The target was a bacterial type II toxin-antitoxin system HicA family toxin.

Target sequence: MKREKLLAKARNNPKGLRFADLCKLAEDYGFRFRRQEGSHRIFRRDGVPRRLNFQPGRNGMAKEYQVHQLLELIDEYGEEG

Starting antibody Fv, with its heavy chain (HC) and light chain (LC) each numbered sequentially: VH: EVQLQESGPSLVKPSQTLSLTCSVTGDSLKGIKISWIRKFPGNKLEYMGYIRGKDETFYHPSLKSRISITRDTSKNQYYLQLNSVTTEDTATYYCARGRLSYWGQGTSVTVSS VL: DIVLTQSPATLSVTPGDSVSLSCRASQSVSMVLHWYQQKSHESPRLLIKYVDELESGIPSRFSGSGSGTDFTLSINSVETEDFGMYFCQQSYTLPYTFGGGTKLEIK

Predicted structure:
Amino acid sequence: MKREKLLAKARNNPKGLRFADLCKLAEDYGFRFRRQEGSHRIFRRDGVPRRLNFQPGRNGMAKEYQVHQLLELIDEYGEEG
Amino acid sequence: EVQLQESGPSLVKPSQTLSLTCSVTGDSLKGIKISWIRKFPGNKLEYMGYIRGKDETFYHPSLKSRISITRDTSKNQYYLQLNSVTTEDTATYYCARGRLSYWGQGTSVTVSS
Amino acid sequence: DIVLTQSPATLSVTPGDSVSLSCRASQSVSMVLHWYQQKSHESPRLLIKYVDELESGIPSRFSGSGSGTDFTLSINSVETEDFGMYFCQQSYTLPYTFGGGTKLEIK
Repeated sequence: MKREKLLAKARNNPKGLRFADLCKLAEDYGFRFRRQEGSHRIFRRDGVPRRLNFQPGRNGMAKEYQVHQLLELIDEYGEEG
Repeated sequence: EVQLQESGPSLVKPSQTLSLTCSVTGDSLKGIKISWIRKFPGNKLEYMGYIRGKDETFYHPSLKSRISITRDTSKNQYYLQLNSVTTEDTATYYCARGRLSYWGQGTSVTVSS
Repeated sequence: DIVLTQSPATLSVTPGDSVSLSCRASQSVSMVLHWYQQKSHESPRLLIKYVDELESGIPSRFSGSGSGTDFTLSINSVETEDFGMYFCQQSYTLPYTFGGGTKLEIK
């Protein structure tokens, strides 16, 4: 799925995003996987001081507020990362 | 560091158009979201709307018929236009970046005859 | 629109007291609830994101808790610099909305 389509999906229905899609969306917008700490996956993007820390929700879904956290950083630091 | 500064008239007459500018200084970023928020007398805050990448906008439904948010990327400036103002539009107007992480200093606008 | 109701409207305390400020949402905002401080003649300052994530540079005496519809900002041992207005804000759904505020003032 093209990154713009995935971004629109996340923006339109953040509670319907799967965890794997959350991680893919982060990577599509410049956040690189750094390590896994237990069930947590840690991502960083050059030029963005805040790290993303994702943990799977129930049934393979993203935790809704973590989708919001990713969308906030894309909004704040730009879509060209 | 990114800084935001609102500017525009401090006094506008009823039925006129309020026009404000948010000047953004610091690192140039593409596709950032800029929001406008106002604070009424009595400390009530209202989210007015945003502009973000590819000129996508959102306007508060109560303002949709008279608000316009635009930008000039070459000047790194963002604009608020509010048509047909009344005294109820008297407020301090702020621009903010992202999901309201960084706010400008605000500009006070009085709508009066 | 999601209504955020803050209580109390005013809280009068002596420096050194510990306090809790309430924010209740008219429907669930999940964990997408933030807290701002606004002192006289200043812009709002972000204190806490996503219920409990302390913003960089904010003293550790500030903390947050809650989820869904019921949220709390706690200040452990209030300092003189803490007096002012406190607002909760949700960015779960548009339009984003703010609570009516709690004024923290010296007793």

All structures and effects on binding described here are computed predictions, plausible estimates rather than measurements.

The first variant changed LC tyrosine 92 to arginine in CDR-L3. The tyrosine had rested against target Glu64 and hydrogen-bonded to it. The modelled interface improved, and this became the best design so far. Arg92 stayed against Glu64 and formed a salt bridge, a charge pairing that probably outweighed its proximity to the target's positive Lys15.

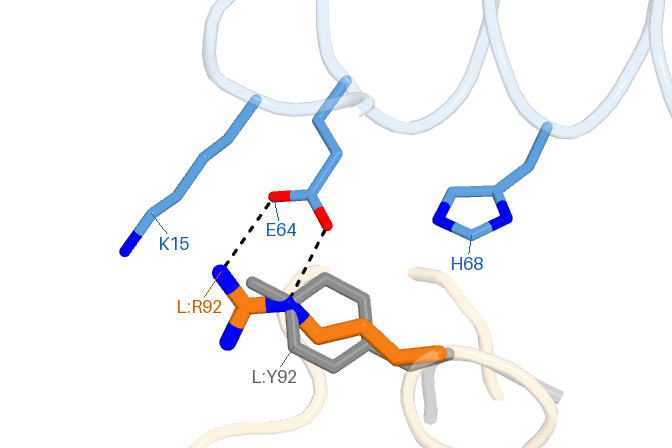
LC tyrosine 92 to arginine near target Lys15, Glu64 and His68, with the old side chain gray, the new one orange and target residues blue. These views use one predicted model apiece and draw its polar contacts as dashes; the text goes by what most predictions agree on, which may be fewer bonds.

Next came HC glycine 31 to arginine in CDR-H1, where the glycine had only grazed target Gly78, Glu79 and Glu80. This variant was inferior by the score. Arg31 lay against Glu80 and made a salt bridge, so the contacts do not explain the loss. Perhaps the loop needed glycine's flexibility.

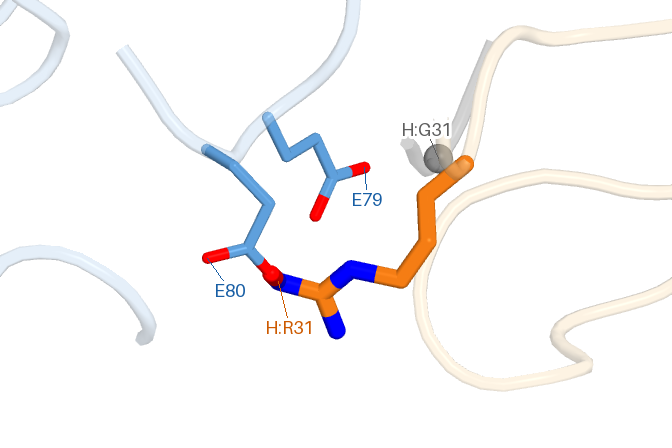
HC glycine 31 to arginine, with target Glu79 and Glu80.

In CDR-L3, LC serine 91 to aspartate replaced a residue that just brushed target His68. The swap was predicted to make little difference and was not kept. Asp91 was equally marginal to the interface, although neighbouring LC Arg92 no longer nestled against Glu64.

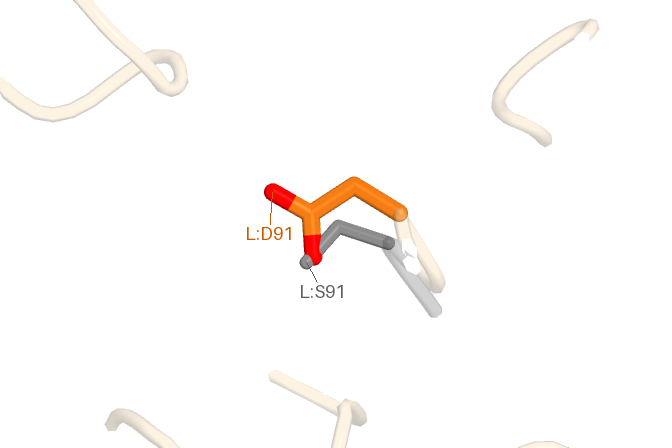
LC serine 91 to aspartate, with no target residue close enough to be drawn.

Two CDR-H2 swaps came together, HC arginine 52 to threonine and HC glycine 53 to aspartate. Arg52 had lain against target Arg11 despite their like charges, and the Gly53 backbone had hydrogen-bonded to target Glu79. The modelled interface deteriorated sharply. The complex could not be placed reliably, leaving no new contacts to interpret. Removing a positive charge and adding a negative one beside an acidic stretch may have been costly, but neither swap can be blamed individually.

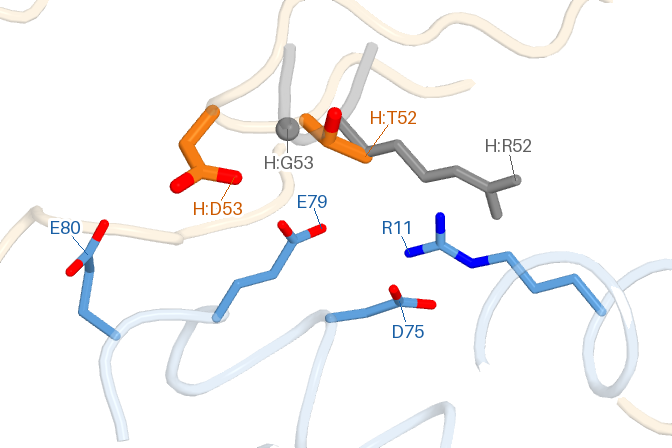
HC arginine 52 to threonine and glycine 53 to aspartate, with target Arg11, Asp75, Glu79 and Glu80.

HC lysine 30 to glutamate reversed the charge of a CDR-H1 residue that had leaned on target Glu80. It was predicted to be harmful. Glu30 made a backbone-to-backbone hydrogen bond with target Glu79 but lost the Glu80 contact, and a carboxylate was probably unwelcome near those glutamates.

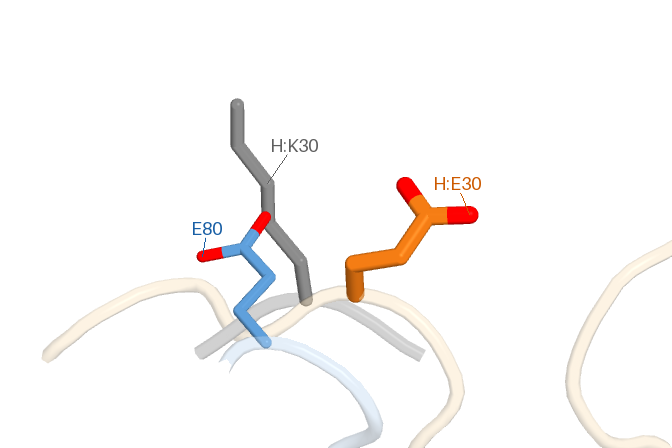
HC lysine 30 to glutamate, with target Glu80.

The next swap was HC serine 101 to tyrosine in CDR-H3. In the best design so far, the serine hydrogen-bonded to target Glu72. The variant came out inferior by the score. Tyr101 only skimmed target Arg50, Glu72 and Glu76, suggesting that the bulky ring could not put its hydroxyl where serine's had been.

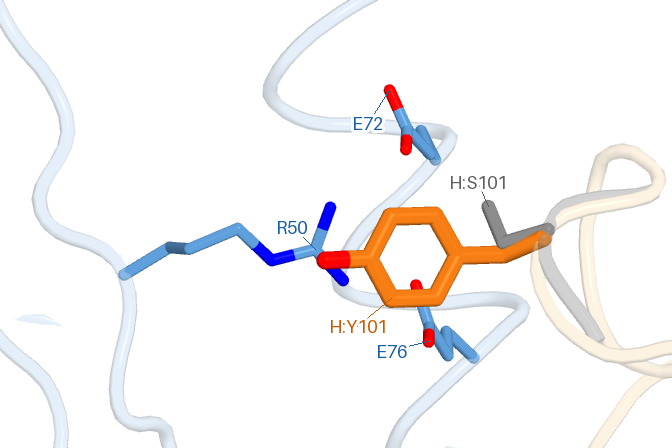
HC serine 101 to tyrosine, with target Arg50, Glu72 and Glu76.

HC isoleucine 32 to glutamine in CDR-H1 was paired with HC tyrosine 102 to phenylalanine in CDR-H3. Ile32 had sat against target Tyr77, and Tyr102 against target Glu76. Together the swaps were predicted to be harmful. Gln32 made only glancing contacts, Phe102 made no lasting one, and HC Arg97 traded its hydrogen bond to the Glu76 backbone for a salt bridge with that residue. Looser packing was a likely cause, though either swap could have been responsible.

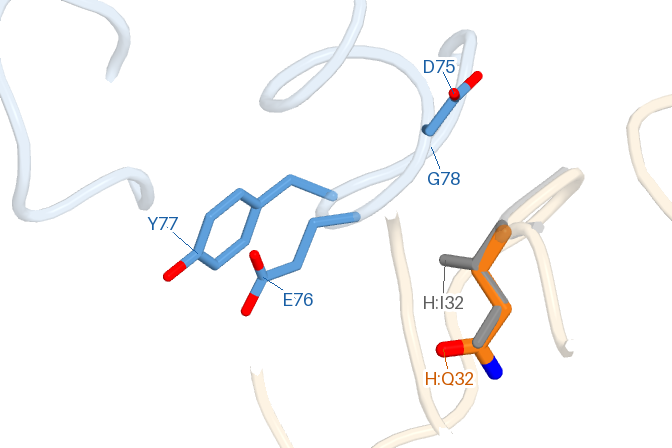
HC isoleucine 32 to glutamine, with target Asp75, Glu76, Tyr77 and Gly78.

HC lysine 33 to methionine altered a CDR-H1 residue that had engaged target Asp75 through packing, a salt bridge and a backbone-to-backbone hydrogen bond. The result was superior by the score and became the best design so far. Met33 kept the packing and the backbone bond, while HC Arg52 took over the salt bridge and HC Arg99 settled against target Leu71. Methionine may have filled the space without the cost of partly burying a charge.

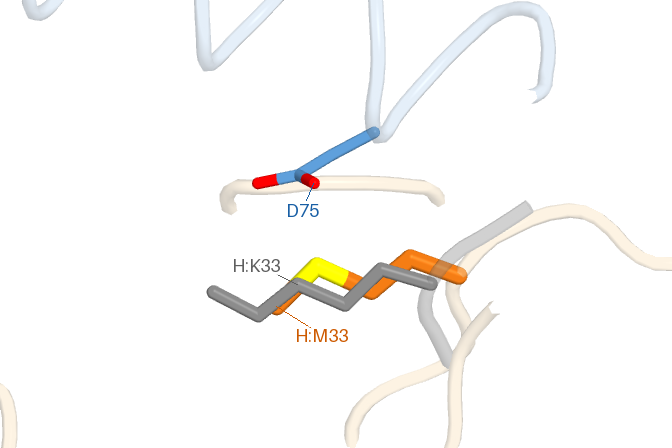
HC lysine 33 to methionine, with target Asp75.

HC glycine 53 to serine was then tried alone, at a position now scarcely in contact with target Glu79. The modelled interface was about as good as before, and the glycine stayed. Ser53 lay against Glu79 and hydrogen-bonded to it, but HC Arg52 lost its salt bridge with Asp75, so the changes may have cancelled.

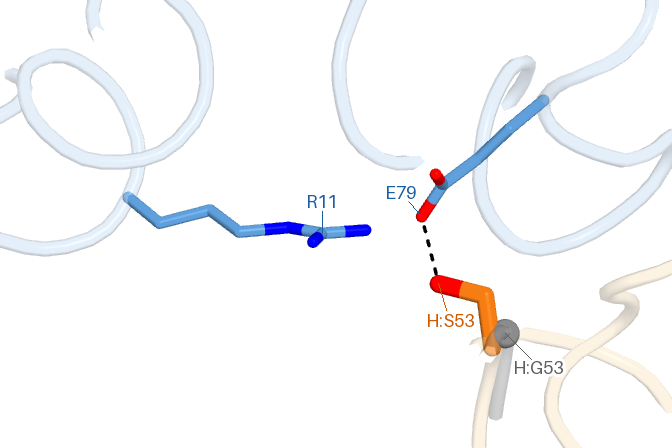
HC glycine 53 to serine, with target Arg11 and Glu79.

LC arginine 92 to lysine revisited the residue that lay along target Glu64, forming a salt bridge close to target Lys15. The modelled interface deteriorated. Lys92 made only faint contact with Glu64 and His68. Positive charge alone was apparently insufficient, and arginine's longer reach and broad guanidinium group probably suited the site better.

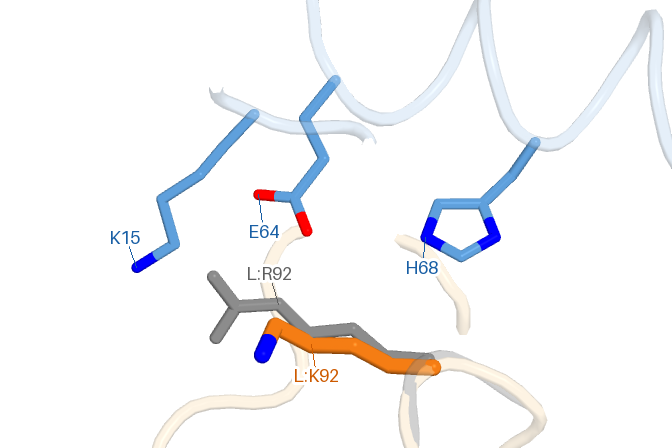
LC arginine 92 to lysine, with target Lys15, Glu64 and His68.

One position along, LC threonine 93 to lysine changed a residue with no consistent target contact. It was predicted to be harmless but was not adopted. Lys93 found no partner either. HC Arg52 again lost its bridge to Asp75, which suggested that this bridge mattered little.

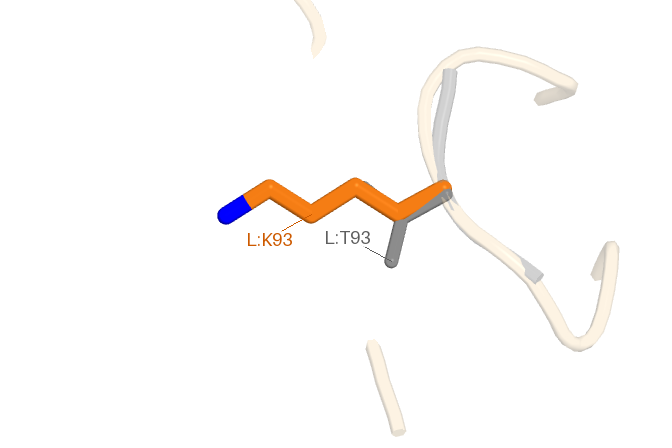
LC threonine 93 to lysine, with no target residue near enough to be shown.

Another variant combined HC glycine 53 to serine with LC lysine 49 to arginine, in the framework just before CDR-L2. Gly53 had grazed target Glu79, while Lys49 had lain against target Glu72 in a salt bridge, close to target Arg50. This pair was superior by the score, and both swaps entered the best design so far. Ser53 again bonded to Glu79, and HC Arg52 let go of Asp75. Arg49 kept the Glu72 bridge and now rested against Arg50, as flat guanidinium groups can despite their like charges. Since Ser53 alone had been neutral, the gain probably came from Arg49 or from the combination.

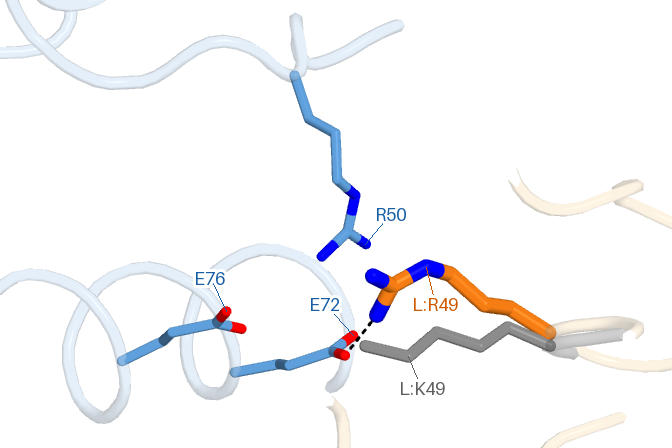
LC lysine 49 to arginine, with target Arg50, Glu72 and Glu76.

Back in CDR-L3, LC serine 91 to arginine accompanied LC arginine 92 to lysine. Ser91 had been at the fringe of target His68, and Arg92 had held target Glu64. The combination was predicted to be harmful. Arg91 bridged to target Glu72 and Lys92 to Glu64, but the close packing on Glu64 was gone. Lys92 had already fared poorly alone and may have been the cause, leaving the effect of Arg91 uncertain.

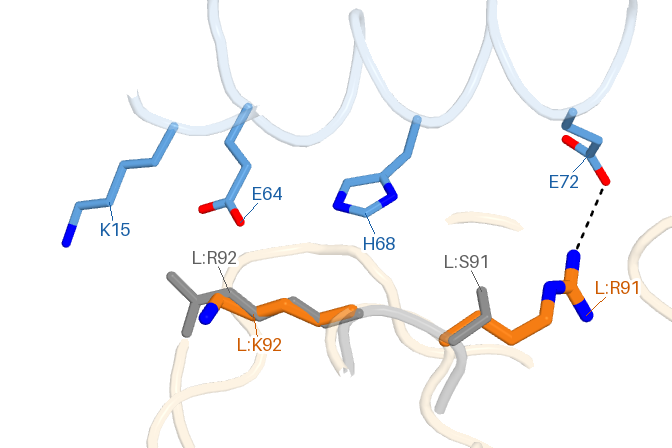
LC serine 91 to arginine and arginine 92 to lysine, with target Lys15, Glu64, His68 and Glu72.

HC isoleucine 32 to valine was tested with LC glutamate 53 to glutamine in CDR-L2. Ile32 by then only brushed target Asp75, Glu76 and Tyr77, and Glu53 hydrogen-bonded to target Gln69. The variant was roughly level by the score, and neither swap was retained. Val32 fitted against Glu76 and Tyr77, while Gln53 preserved the bond to Gln69, which seemed not to require a charge.

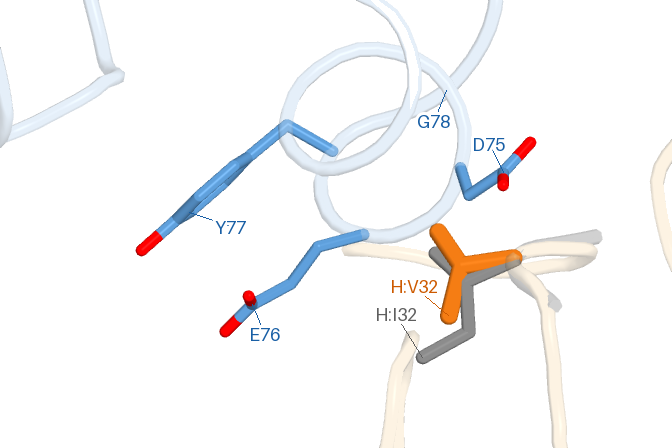
HC isoleucine 32 to valine, with target Asp75, Glu76, Tyr77 and Gly78.

LC arginine 49 to glutamate reversed the charge that had paired with target Glu72 alongside target Arg50. This was predicted to be very harmful. Glu49 gained a salt bridge with Arg50 but now faced the like charge of Glu72. Although new bridges appeared in CDR-H2, HC Arg97 lost its bond to the Glu76 backbone and HC Arg99 lost hold of target His68 and Leu71. Pairing with Glu72 apparently mattered more than pairing with Arg50, perhaps because it helped keep CDR-H3 seated.

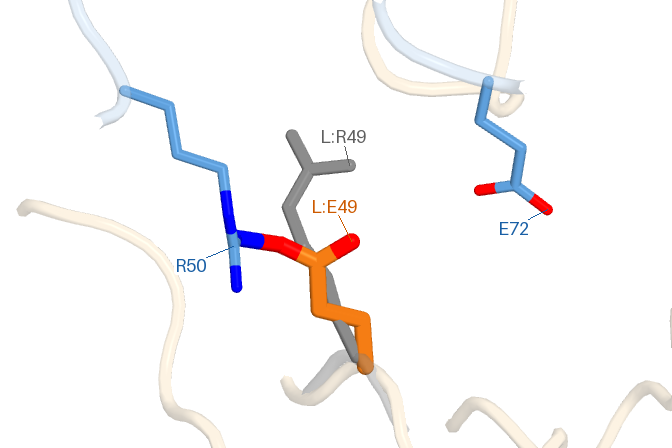
LC arginine 49 to glutamate, with target Arg50 and Glu72.

LC serine 30 to glycine removed a CDR-L1 side chain that had just reached target Glu64. The modelled interface was essentially unchanged, and the swap was left out. Gly30 made no persistent contact, so the serine had probably contributed little.

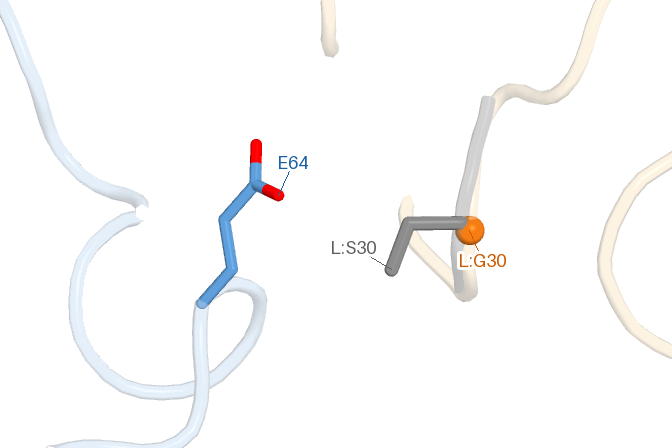
LC serine 30 to glycine, with target Glu64.

The best design overall carried LC tyrosine 92 to arginine, LC lysine 49 to arginine, HC lysine 33 to methionine and HC glycine 53 to serine. It was far superior to the start by the score, and its interface was predicted with confidence.

Final sequence: VH: EVQLQESGPSLVKPSQTLSLTCSVTGDSLKGIMISWIRKFPGNKLEYMGYIRSKDETFYHPSLKSRISITRDTSKNQYYLQLNSVTTEDTATYYCARGRLSYWGQGTSVTVSS VL: DIVLTQSPATLSVTPGDSVSLSCRASQSVSMVLHWYQQKSHESPRLLIRYVDELESGIPSRFSGSGSGTDFTLSINSVETEDFGMYFCQQSRTLPYTFGGGTKLEIK

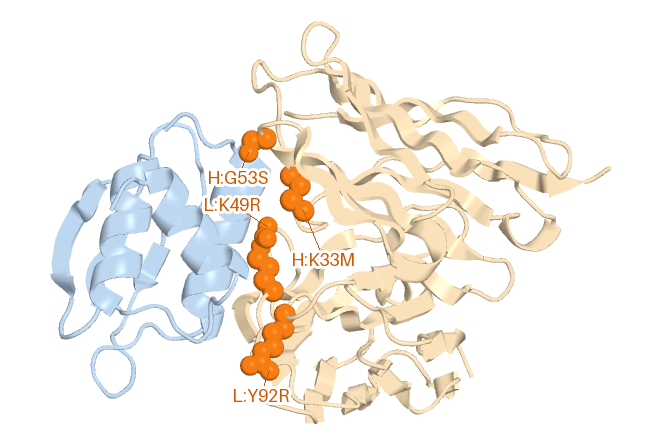
The final complex, with the target pale blue, the binder pale orange and the side chains that differ from the start as orange spheres.

Taken together, the predictions favored a binder that followed the target's largely acidic helical face from Glu64 to Tyr77, with arginines at LC 92 for Glu64 and at LC 49 for Glu72. At HC 33 they preferred methionine to lysine, retaining the backbone bond to Asp75. In CDR-H3, Arg97 engaged Glu76 and Tyr77, and Arg99 engaged His68, Leu71, Glu72 and Asp75, though neither was varied. Small, polar Ser101 supplied a hydrogen bond to a nearby glutamate. Other untested supports were LC Met31 and Val32 against target Tyr65, LC Tyr50 along His68, Gln69 and Glu72, and HC Leu29 against Tyr77. Glycine or serine suited HC 53, and glutamate or glutamine appeared acceptable at LC 53.

The predictions disfavored glutamate at LC 49 or HC 30, lysine at LC 92, tyrosine at HC 101 and arginine at HC 31. They also went against threonine and aspartate together at HC 52 and 53, and glutamine and phenylalanine together at HC 32 and 102. An added salt bridge was no guarantee of a predicted gain, and positive charge seemed most useful where the side chain also fitted closely against the helix.